Substitutions in a minibinder against a siderophore-interacting protein

The target is a siderophore-interacting protein from Hyphomicrobiales, or possibly one domain of it.

Target sequence: MGDRLGLTNPEGRFQLPENTEWIFLFADFTGLPAVGRILEELPTGYRVTAHVEVPHCSDRQVLHSAAELDLNWHESYGHGDRPTRLLDIARAVTLPDGPGYIWIAGEVTAASEARKHFRDDLGFDKERLTSVGYWIEGQARG

Starting binder sequence: SFYERAMRFLSSLFSKGIKTPEEFERFLEENKEKFMKETGFSEHEWRLFRGFMLAMLKEWRRRRAQ

Folding the sequences together gives this model.
Amino acid sequence: MGDRLGLTNPEGRFQLPENTEWIFLFADFTGLPAVGRILEELPTGYRVTAHVEVPHCSDRQVLHSAAELDLNWHESYGHGDRPTRLLDIARAVTLPDGPGYIWIAGEVTAASEARKHFRDDLGFDKERLTSVGYWIEGQARG
Amino acid sequence: SFYERAMRFLSSLFSKGIKTPEEFERFLEENKEKFMKETGFSEHEWRLFRGFMLAMLKEWRRRRAQ
């Protein structure tokens, strides 16, 4: 049975639903490689907002996209006792009107809780909401 | 930066012929104590670093498969 962290989680596949007008990407440092790939592959015509957490500001990267990109960097340095700020970042955003797609990647618990926030607290359509876990900060929980 | 450190490690490991996430994951498991001693990483930093490295390799492999 193996622990399916990160690279082996097929449920975390980025797949745009039909009629998608805006895209929000949320990632911690482990999700940054996938965010880079997603942005490179997006065609013109999409509005994408990305929120990416890195350990330090020196870890920020130049990311390129044909899409209209609003890129927001966050630092995890000094964030108290949480493994990542991913959930806090997700809770702070205001979603655009119209049909969208939300993709969340990072520490398994934080990504799952961010997904629950969008689905349960904001009522976002679960068919337009993807999360993937790349690592576990603390002890695994069944 | 974590990014620069990770890229240096990946370059070094690729020169040794380690090319797949599975090979890299096994190598990291076998050498975790050495990596942490050399880097000074905490357990948190190790888990983050490992996750990032494997994610990078997954995206590298995806590109080559297309």

All structures and outcomes here are computed predictions, and real binding may differ.

Step 1 applies L48F+G51Q to the starting binder, and the variant ranks far lower. Both positions lie in the binder's third helix, where L48 rests against target F29 and W135, and G51 only grazes target T30 and Y134. The variant has no reliable predicted placement on the target. Both substitutions add bulk and either might crowd the interface, so this step alone cannot separate them. The starting sequence remains the working design.

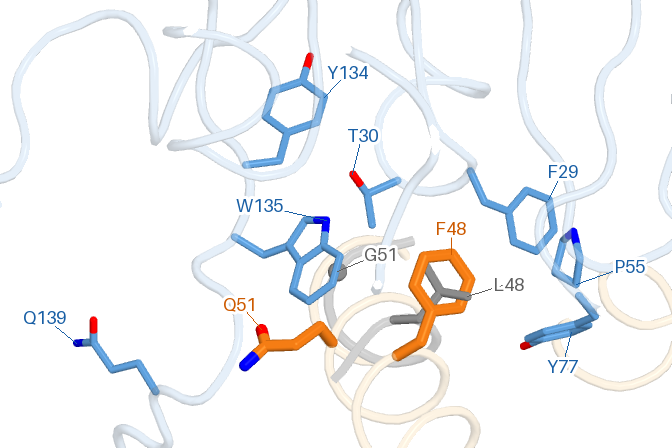
L48F+G51Q near target F29, T30, Y134 and W135, with old side chains in gray, new ones in orange and target residues in blue. Only one of the repeated predictions is pictured each time, with dashes for its possible hydrogen bonds; the text goes by what most predictions agree on, which may be fewer bonds.

Step 2 makes L48F alone, which is also far inferior by the score and is discarded. Again the model cannot place the binder with confidence, so phenylalanine is enough to cause a large decline without G51Q. The likely reason is shape: the space beside target F29 and W135 accommodates leucine but may not admit a broad, rigid ring.

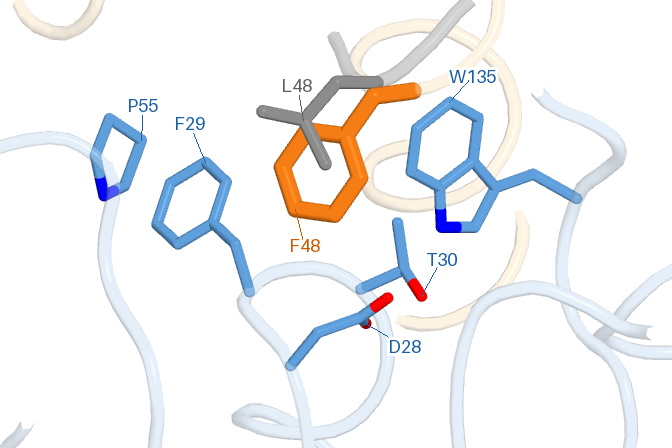
L48F, with the variant laid onto the earlier design's pose, near target F29, P55 and W135.

In step 3, Y3V ranks far lower and is dropped. Binder Y3, in the first helix, lies against target Q61 and forms a hydrogen bond through its backbone to target D59. With valine, no dependable complex is predicted. Valine retains the backbone group, but it is short and its branched shape is less suited to a helix, so it may both miss Q61 and disturb the start of the chain.

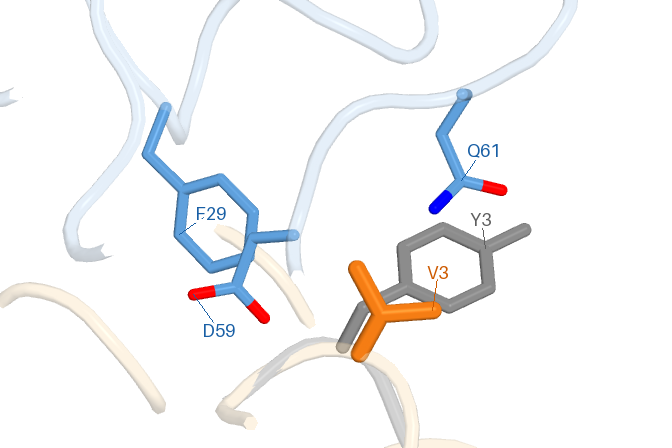
Y3V beside target F29, D59 and Q61.

Step 4 introduces H44Y+K58E, which ranks higher and becomes the working design. Binder H44, in the third helix, contacts target P83, W135 and E137 and hydrogen-bonds to E137. Tyrosine keeps the packing with W135 and E137 but gives up the hydrogen bond and P83. Binder position 58 has no persistent target contact as either lysine or glutamate. A larger ring may cover W135 more effectively, or the charge reversal may suit the binder's arginine-rich end. The contacts do not explain the gain, and neither substitution can be credited alone.

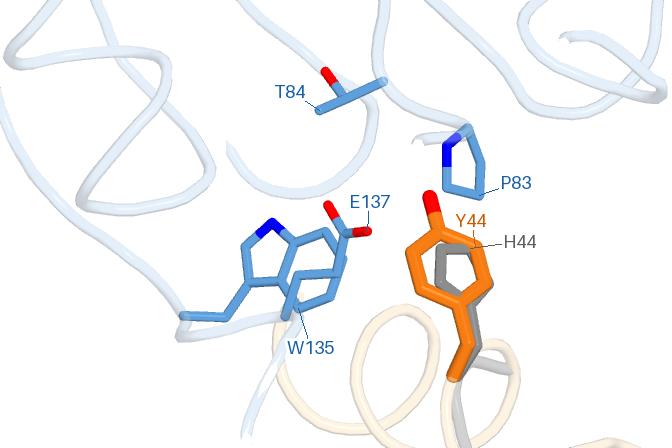
H44Y among target P83, T84, W135 and E137.

E45D, in step 5, is superior by the score and is carried forward. Binder E45, in the third helix, has no lasting contact with the target, whereas aspartate forms a hydrogen bond to target Y77. The charge is unchanged and the side chain is one carbon shorter. The gain therefore probably comes from geometry, with the less mobile carboxylate held at a suitable distance from the tyrosine.

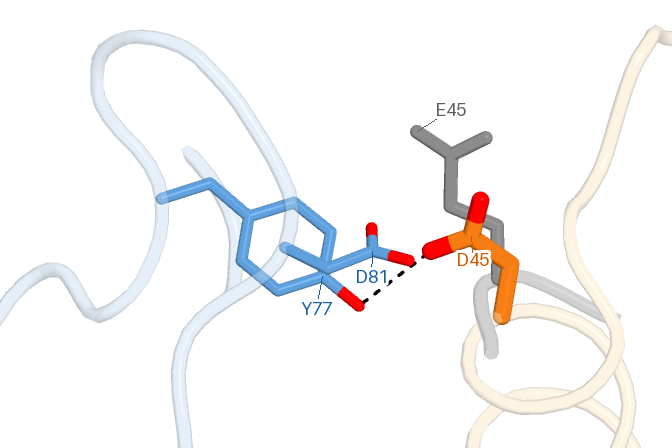
E45D near target Y77 and D81.

Step 6 makes K16M+L48M, and the pair ranks higher, replacing the working design. Binder position 16, in the first helix, stays clear of the target before and after. M48 preserves the leucine's contacts with target F29 and W135 and extends to target P55, while binder Y3 gains contact with F29. Methionine is unbranched and flexible, so it may thread into a hydrophobic space that phenylalanine cannot fit. This makes L48M the more plausible contributor, although an effect of K16M on the binder's fold is not excluded.

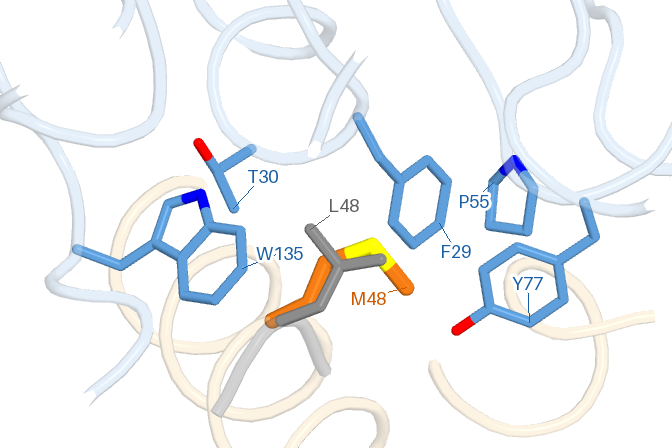
L48M among target F29, P55 and W135.

In step 7, Y44D+R47Y is inferior by the score and is not kept. Binder Y44, which now lies against target Y77, W135 and E137, gives way to an aspartate that hydrogen-bonds to the backbone of target G138 but puts a negative charge close to E137. One helical turn along, binder R47 packs against W135, whereas Y47 contacts target Q139 and A140 and bonds to the Q139 backbone. Binder Y3 also loses target F29. The new hydrogen bonds apparently do not make up for uncovering W135 and bringing like charges together, though the share of each substitution is unknown.

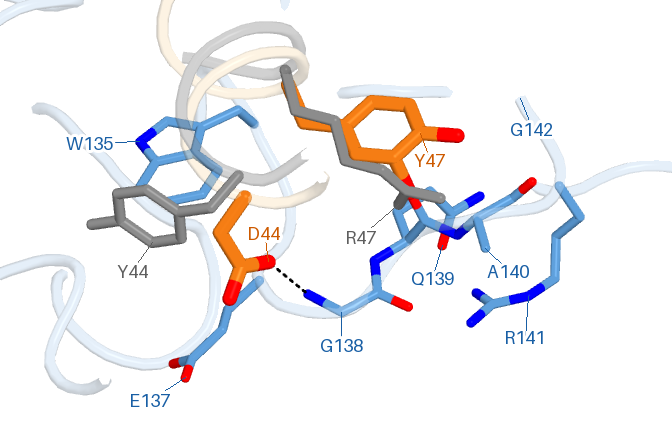
Y44D+R47Y near target W135, E137, G138, Q139 and A140.

Step 8, E25S+R62S, ranks about level with the working design, which stays in place. Binder position 25, in the second helix, has no regular target contact in either form. Binder R62, late in the third helix, lies against target R37, placing two positive charges together. Serine removes both the contact and the repulsion, and binder Y44 picks up target P83. The flat result suggests that the arginine contributes little overall, perhaps because its packing and its charge offset each other.

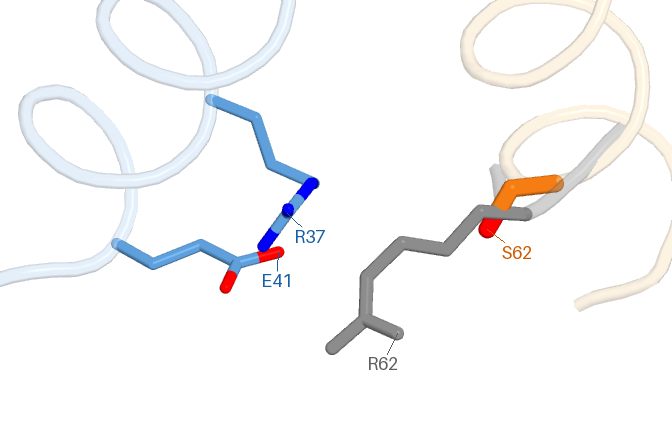
R62S near target R37 and E41.

Step 9 brings in F14L+R62Y, which is superior by the score and is adopted as the working design. Binder position 14, in the first helix, makes no sustained target contact with either side chain. Y62 packs against target E11, R37 and E41 and hydrogen-bonds to E41. Like serine, tyrosine removes the repulsion with R37, but it also offers a ring to lie against the long charged side chains and a hydroxyl for the carboxylate. That difference could account for the gain, although the effect of F14L is not separated from it.

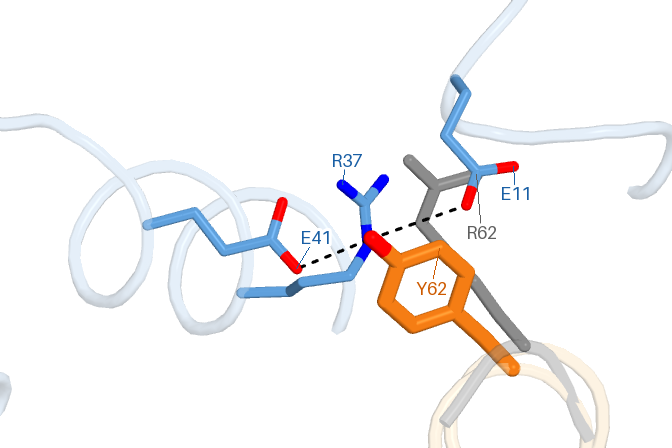
R62Y among target E11, R37 and E41.

With F35I+F52Y in step 10, the ranking is essentially unchanged, and the pair is not retained. Binder position 35, in the second helix, does not engage the target before or after. Binder F52, in the middle of the third helix, sits on target F29, T30 and P33. Tyrosine keeps these contacts and adds a hydrogen bond to target Q61, but binder Y3 loses its contact with F29. The added bond may simply be traded against that packing.

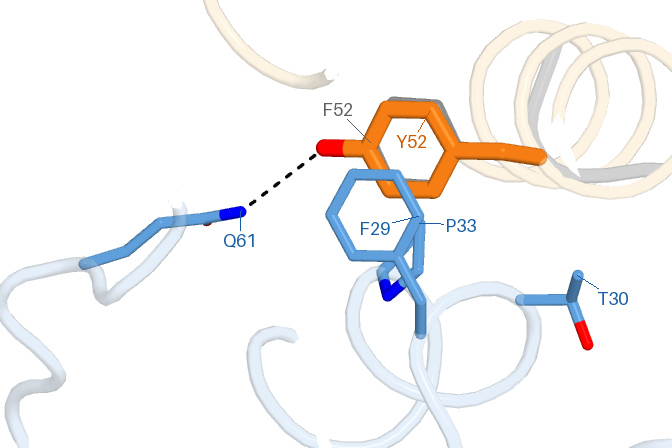
F52Y beside target F29, T30, P33 and Q61.

Step 11 combines F52Y+M53L and is likewise equivalent by the score, leaving the working design as it is. Neither methionine nor leucine at binder position 53 holds a target contact. Y52 again keeps the phenylalanine's packing and bonds to target Q61, and binder Y3 again parts from target F29. The same pattern with two different partner substitutions suggests that this site accepts either ring and gains little from the hydroxyl.

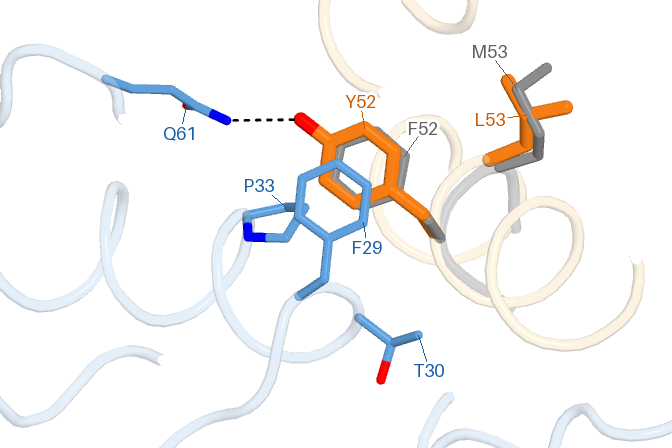
F52Y+M53L, with target F29, T30, P33 and Q61.

In step 12, F2S+D45P ranks far lower and is rejected. Binder F2, at the start of the first helix, is surrounded by target F29, P55, H56 and Y77. Serine keeps only the F29 contact and the backbone hydrogen bond to target D59. Binder D45 by this point has a salt bridge with target R82 as well as its bond to Y77. Proline loses both and instead touches target G80 and D81, with binder Y44 also reaching G80. Lost aromatic packing, lost polar bonds and a proline within a helix could each contribute to the decline.

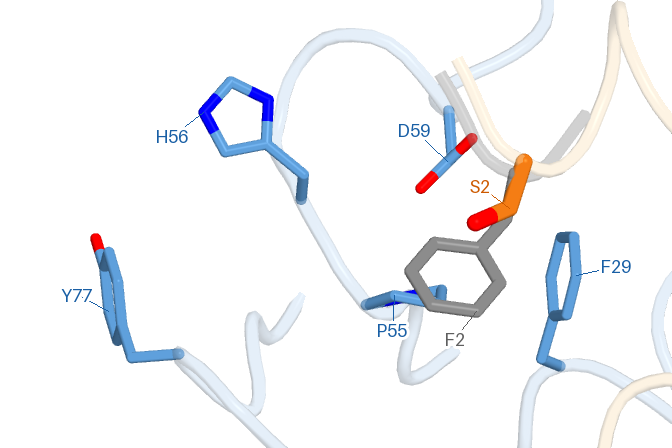
F2S near target F29, P55, H56, D59 and Y77.

E29D, in step 13, is comparable by the score and is not carried forward. Binder position 29 lies in the second helix, and neither acid makes a stable contact with the target. This is the same shortening that helps at binder position 45, but here there is no target partner for the carboxylate, which probably explains the lack of effect.

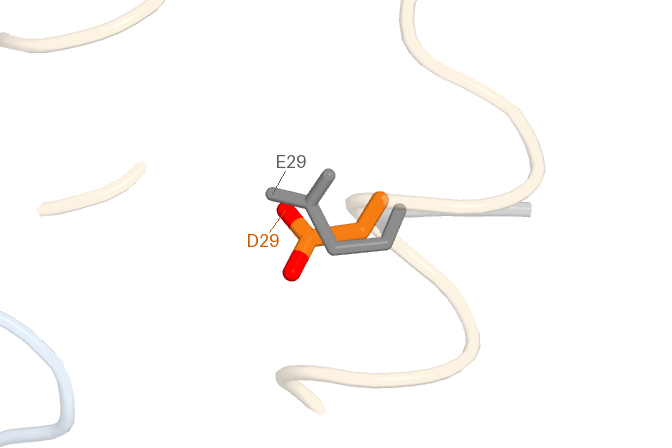
E29D, with no target residue close enough to be drawn.

Step 14 makes D45T+Y62P, a variant that is far inferior by the score and is set aside. Binder T45 only brushes target H79, in place of the aspartate's bonds to target Y77 and R82, and P62 loses the tyrosine's contacts with target E11, R37 and E41. The binder also shifts on the target. Its F2 exchanges contact with target H56 for target D59, and its R63 loses a salt bridge with target E40. New hydrogen bonds, from binder S42 to target D81 and from the backbone of binder E59 to target R37, evidently do not compensate. The third helix loses contacts near both ends, and proline may distort it as well, so the cause cannot be assigned to one position.

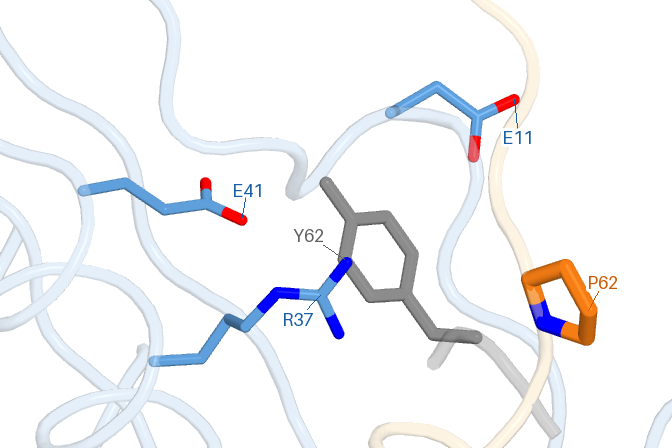
Y62P near target E11, R37 and E41.

In step 15, F2S+Y62Q ranks far below the working design and is not kept. Binder S2 again retains target F29 and the backbone bond to target D59 while losing P55, H56 and Y77. Binder Q62 hydrogen-bonds to target R37 but lacks the tyrosine's packing and its bond to E41. Binder D45, although unchanged, loses its bond to target Y77, which suggests that F2 helps to hold that tyrosine in position. Both variants containing F2S fall sharply, pointing to the importance of the ring, but each also alters another contacting residue.

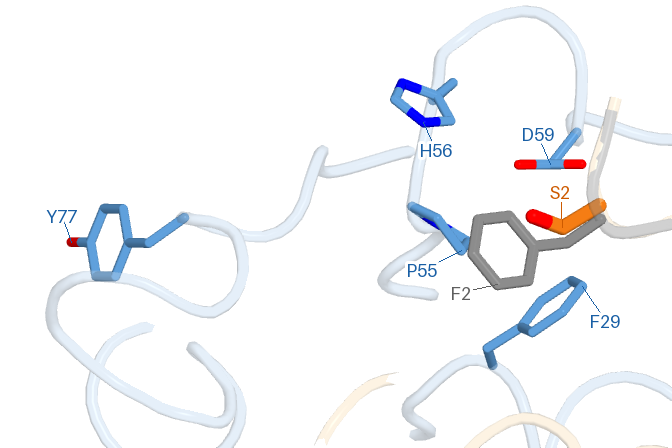
F2S with target F29, P55, H56, D59 and Y77.

Step 16, Y3G+G51F, is far inferior by the score and is discarded. In the working design, binder Y3 packs against target F29, D59 and Q61, and binder G51 lies just within reach of target T30, Y134 and W135. The variant yields no trustworthy docked structure. Glycine removes the ring whose replacement by valine is already enough for a large decline, and phenylalanine may be too large for the gap at position 51. Since G51 is never changed alone, its need to stay small remains uncertain.

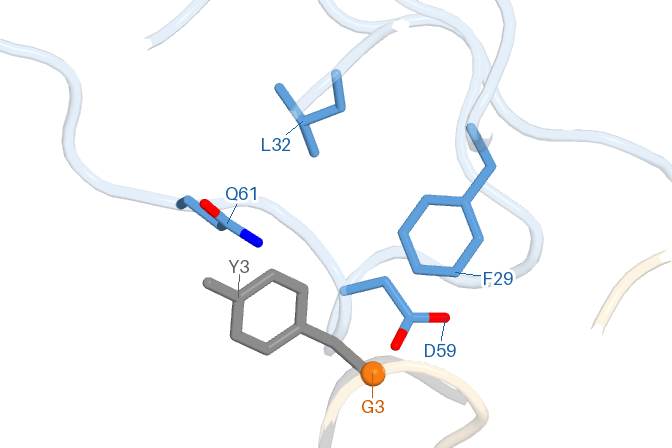
Y3G near target F29, L32, D59 and Q61.

Step 17 applies E25N+Y44K, which ranks lower, so the working design stands. Binder E25 has only a marginal contact with target D3, and asparagine has no steady one. Binder Y44 now packs against target Y77, R82, W135 and E137 and hydrogen-bonds to the R82 backbone. Lysine keeps only W135 and E137, and forms no salt bridge with E137 despite its opposite charge. Together with the aspartate variant, this suggests that the site favors a ring over a charge of either sign, although neither change is tested alone.

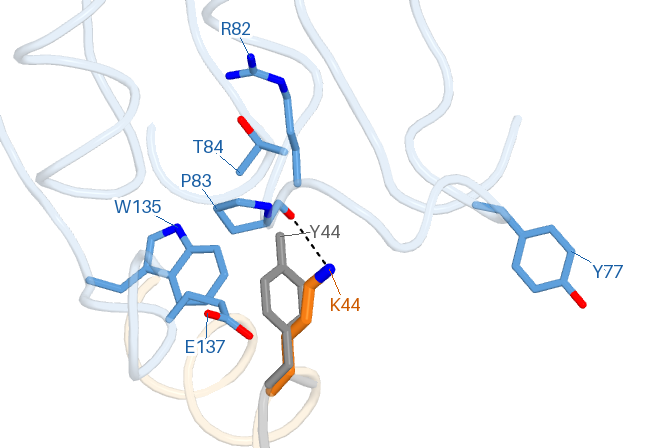
Y44K among target Y77, R82, W135 and E137.

In step 18, E58Q ranks about the same and is not adopted. Binder E58, in the third helix, has come to lie against target L7 and P10, while glutamine only skims target P10 and Y134. Removing the charge and loosening these contacts has little effect, so neither appears essential at this position.

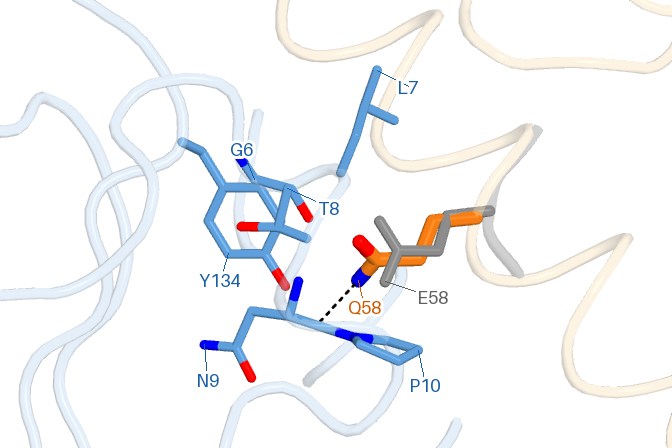
E58Q near target L7, P10 and Y134.

The best design overall is the one from step 9, carrying F14L+K16M+H44Y+E45D+L48M+K58E+R62Y. It ranks far higher than the starting binder, and its interface is predicted with confidence.

Final binder sequence: SFYERAMRFLSSLLSMGIKTPEEFERFLEENKEKFMKETGFSEYDWRMFRGFMLAMLEEWRYRRAQ

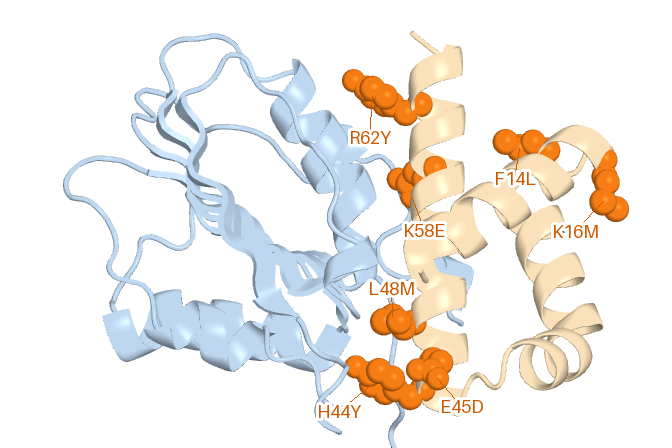
The whole final complex, with the target in pale blue, the binder in pale orange and side chains that differ from the start as orange spheres.

The predictions favor a binder that covers the hydrophobic surface around target F29, P33, P55 and W135 using the start of its first helix and one face of its third. They favor aromatic rings at binder positions 2 and 3, with backbone hydrogen bonds to target D59, a flexible aliphatic side chain such as methionine at 48, and phenylalanine or tyrosine at 52. Binder A55 and M56 add packing on target P33.

Around this center, the preferred binder residues are tyrosine at 44 against target Y77, R82 and W135, aspartate at 45 for target Y77 and R82, and tyrosine at 62 against target R37 and E41. The final model also places binder R47 on target W135, and pairs binder E59 with target R37 and binder R63 with target E40, though these roles are not tested singly. Binder positions 29 and 58 tolerate conservative changes. The clearest substitutions to avoid are phenylalanine at 48 and valine at 3. On the weaker evidence of paired substitutions, the predictions also disfavor a small residue at 2, a charged one at 44, bulk at 51, and proline at 45 or 62.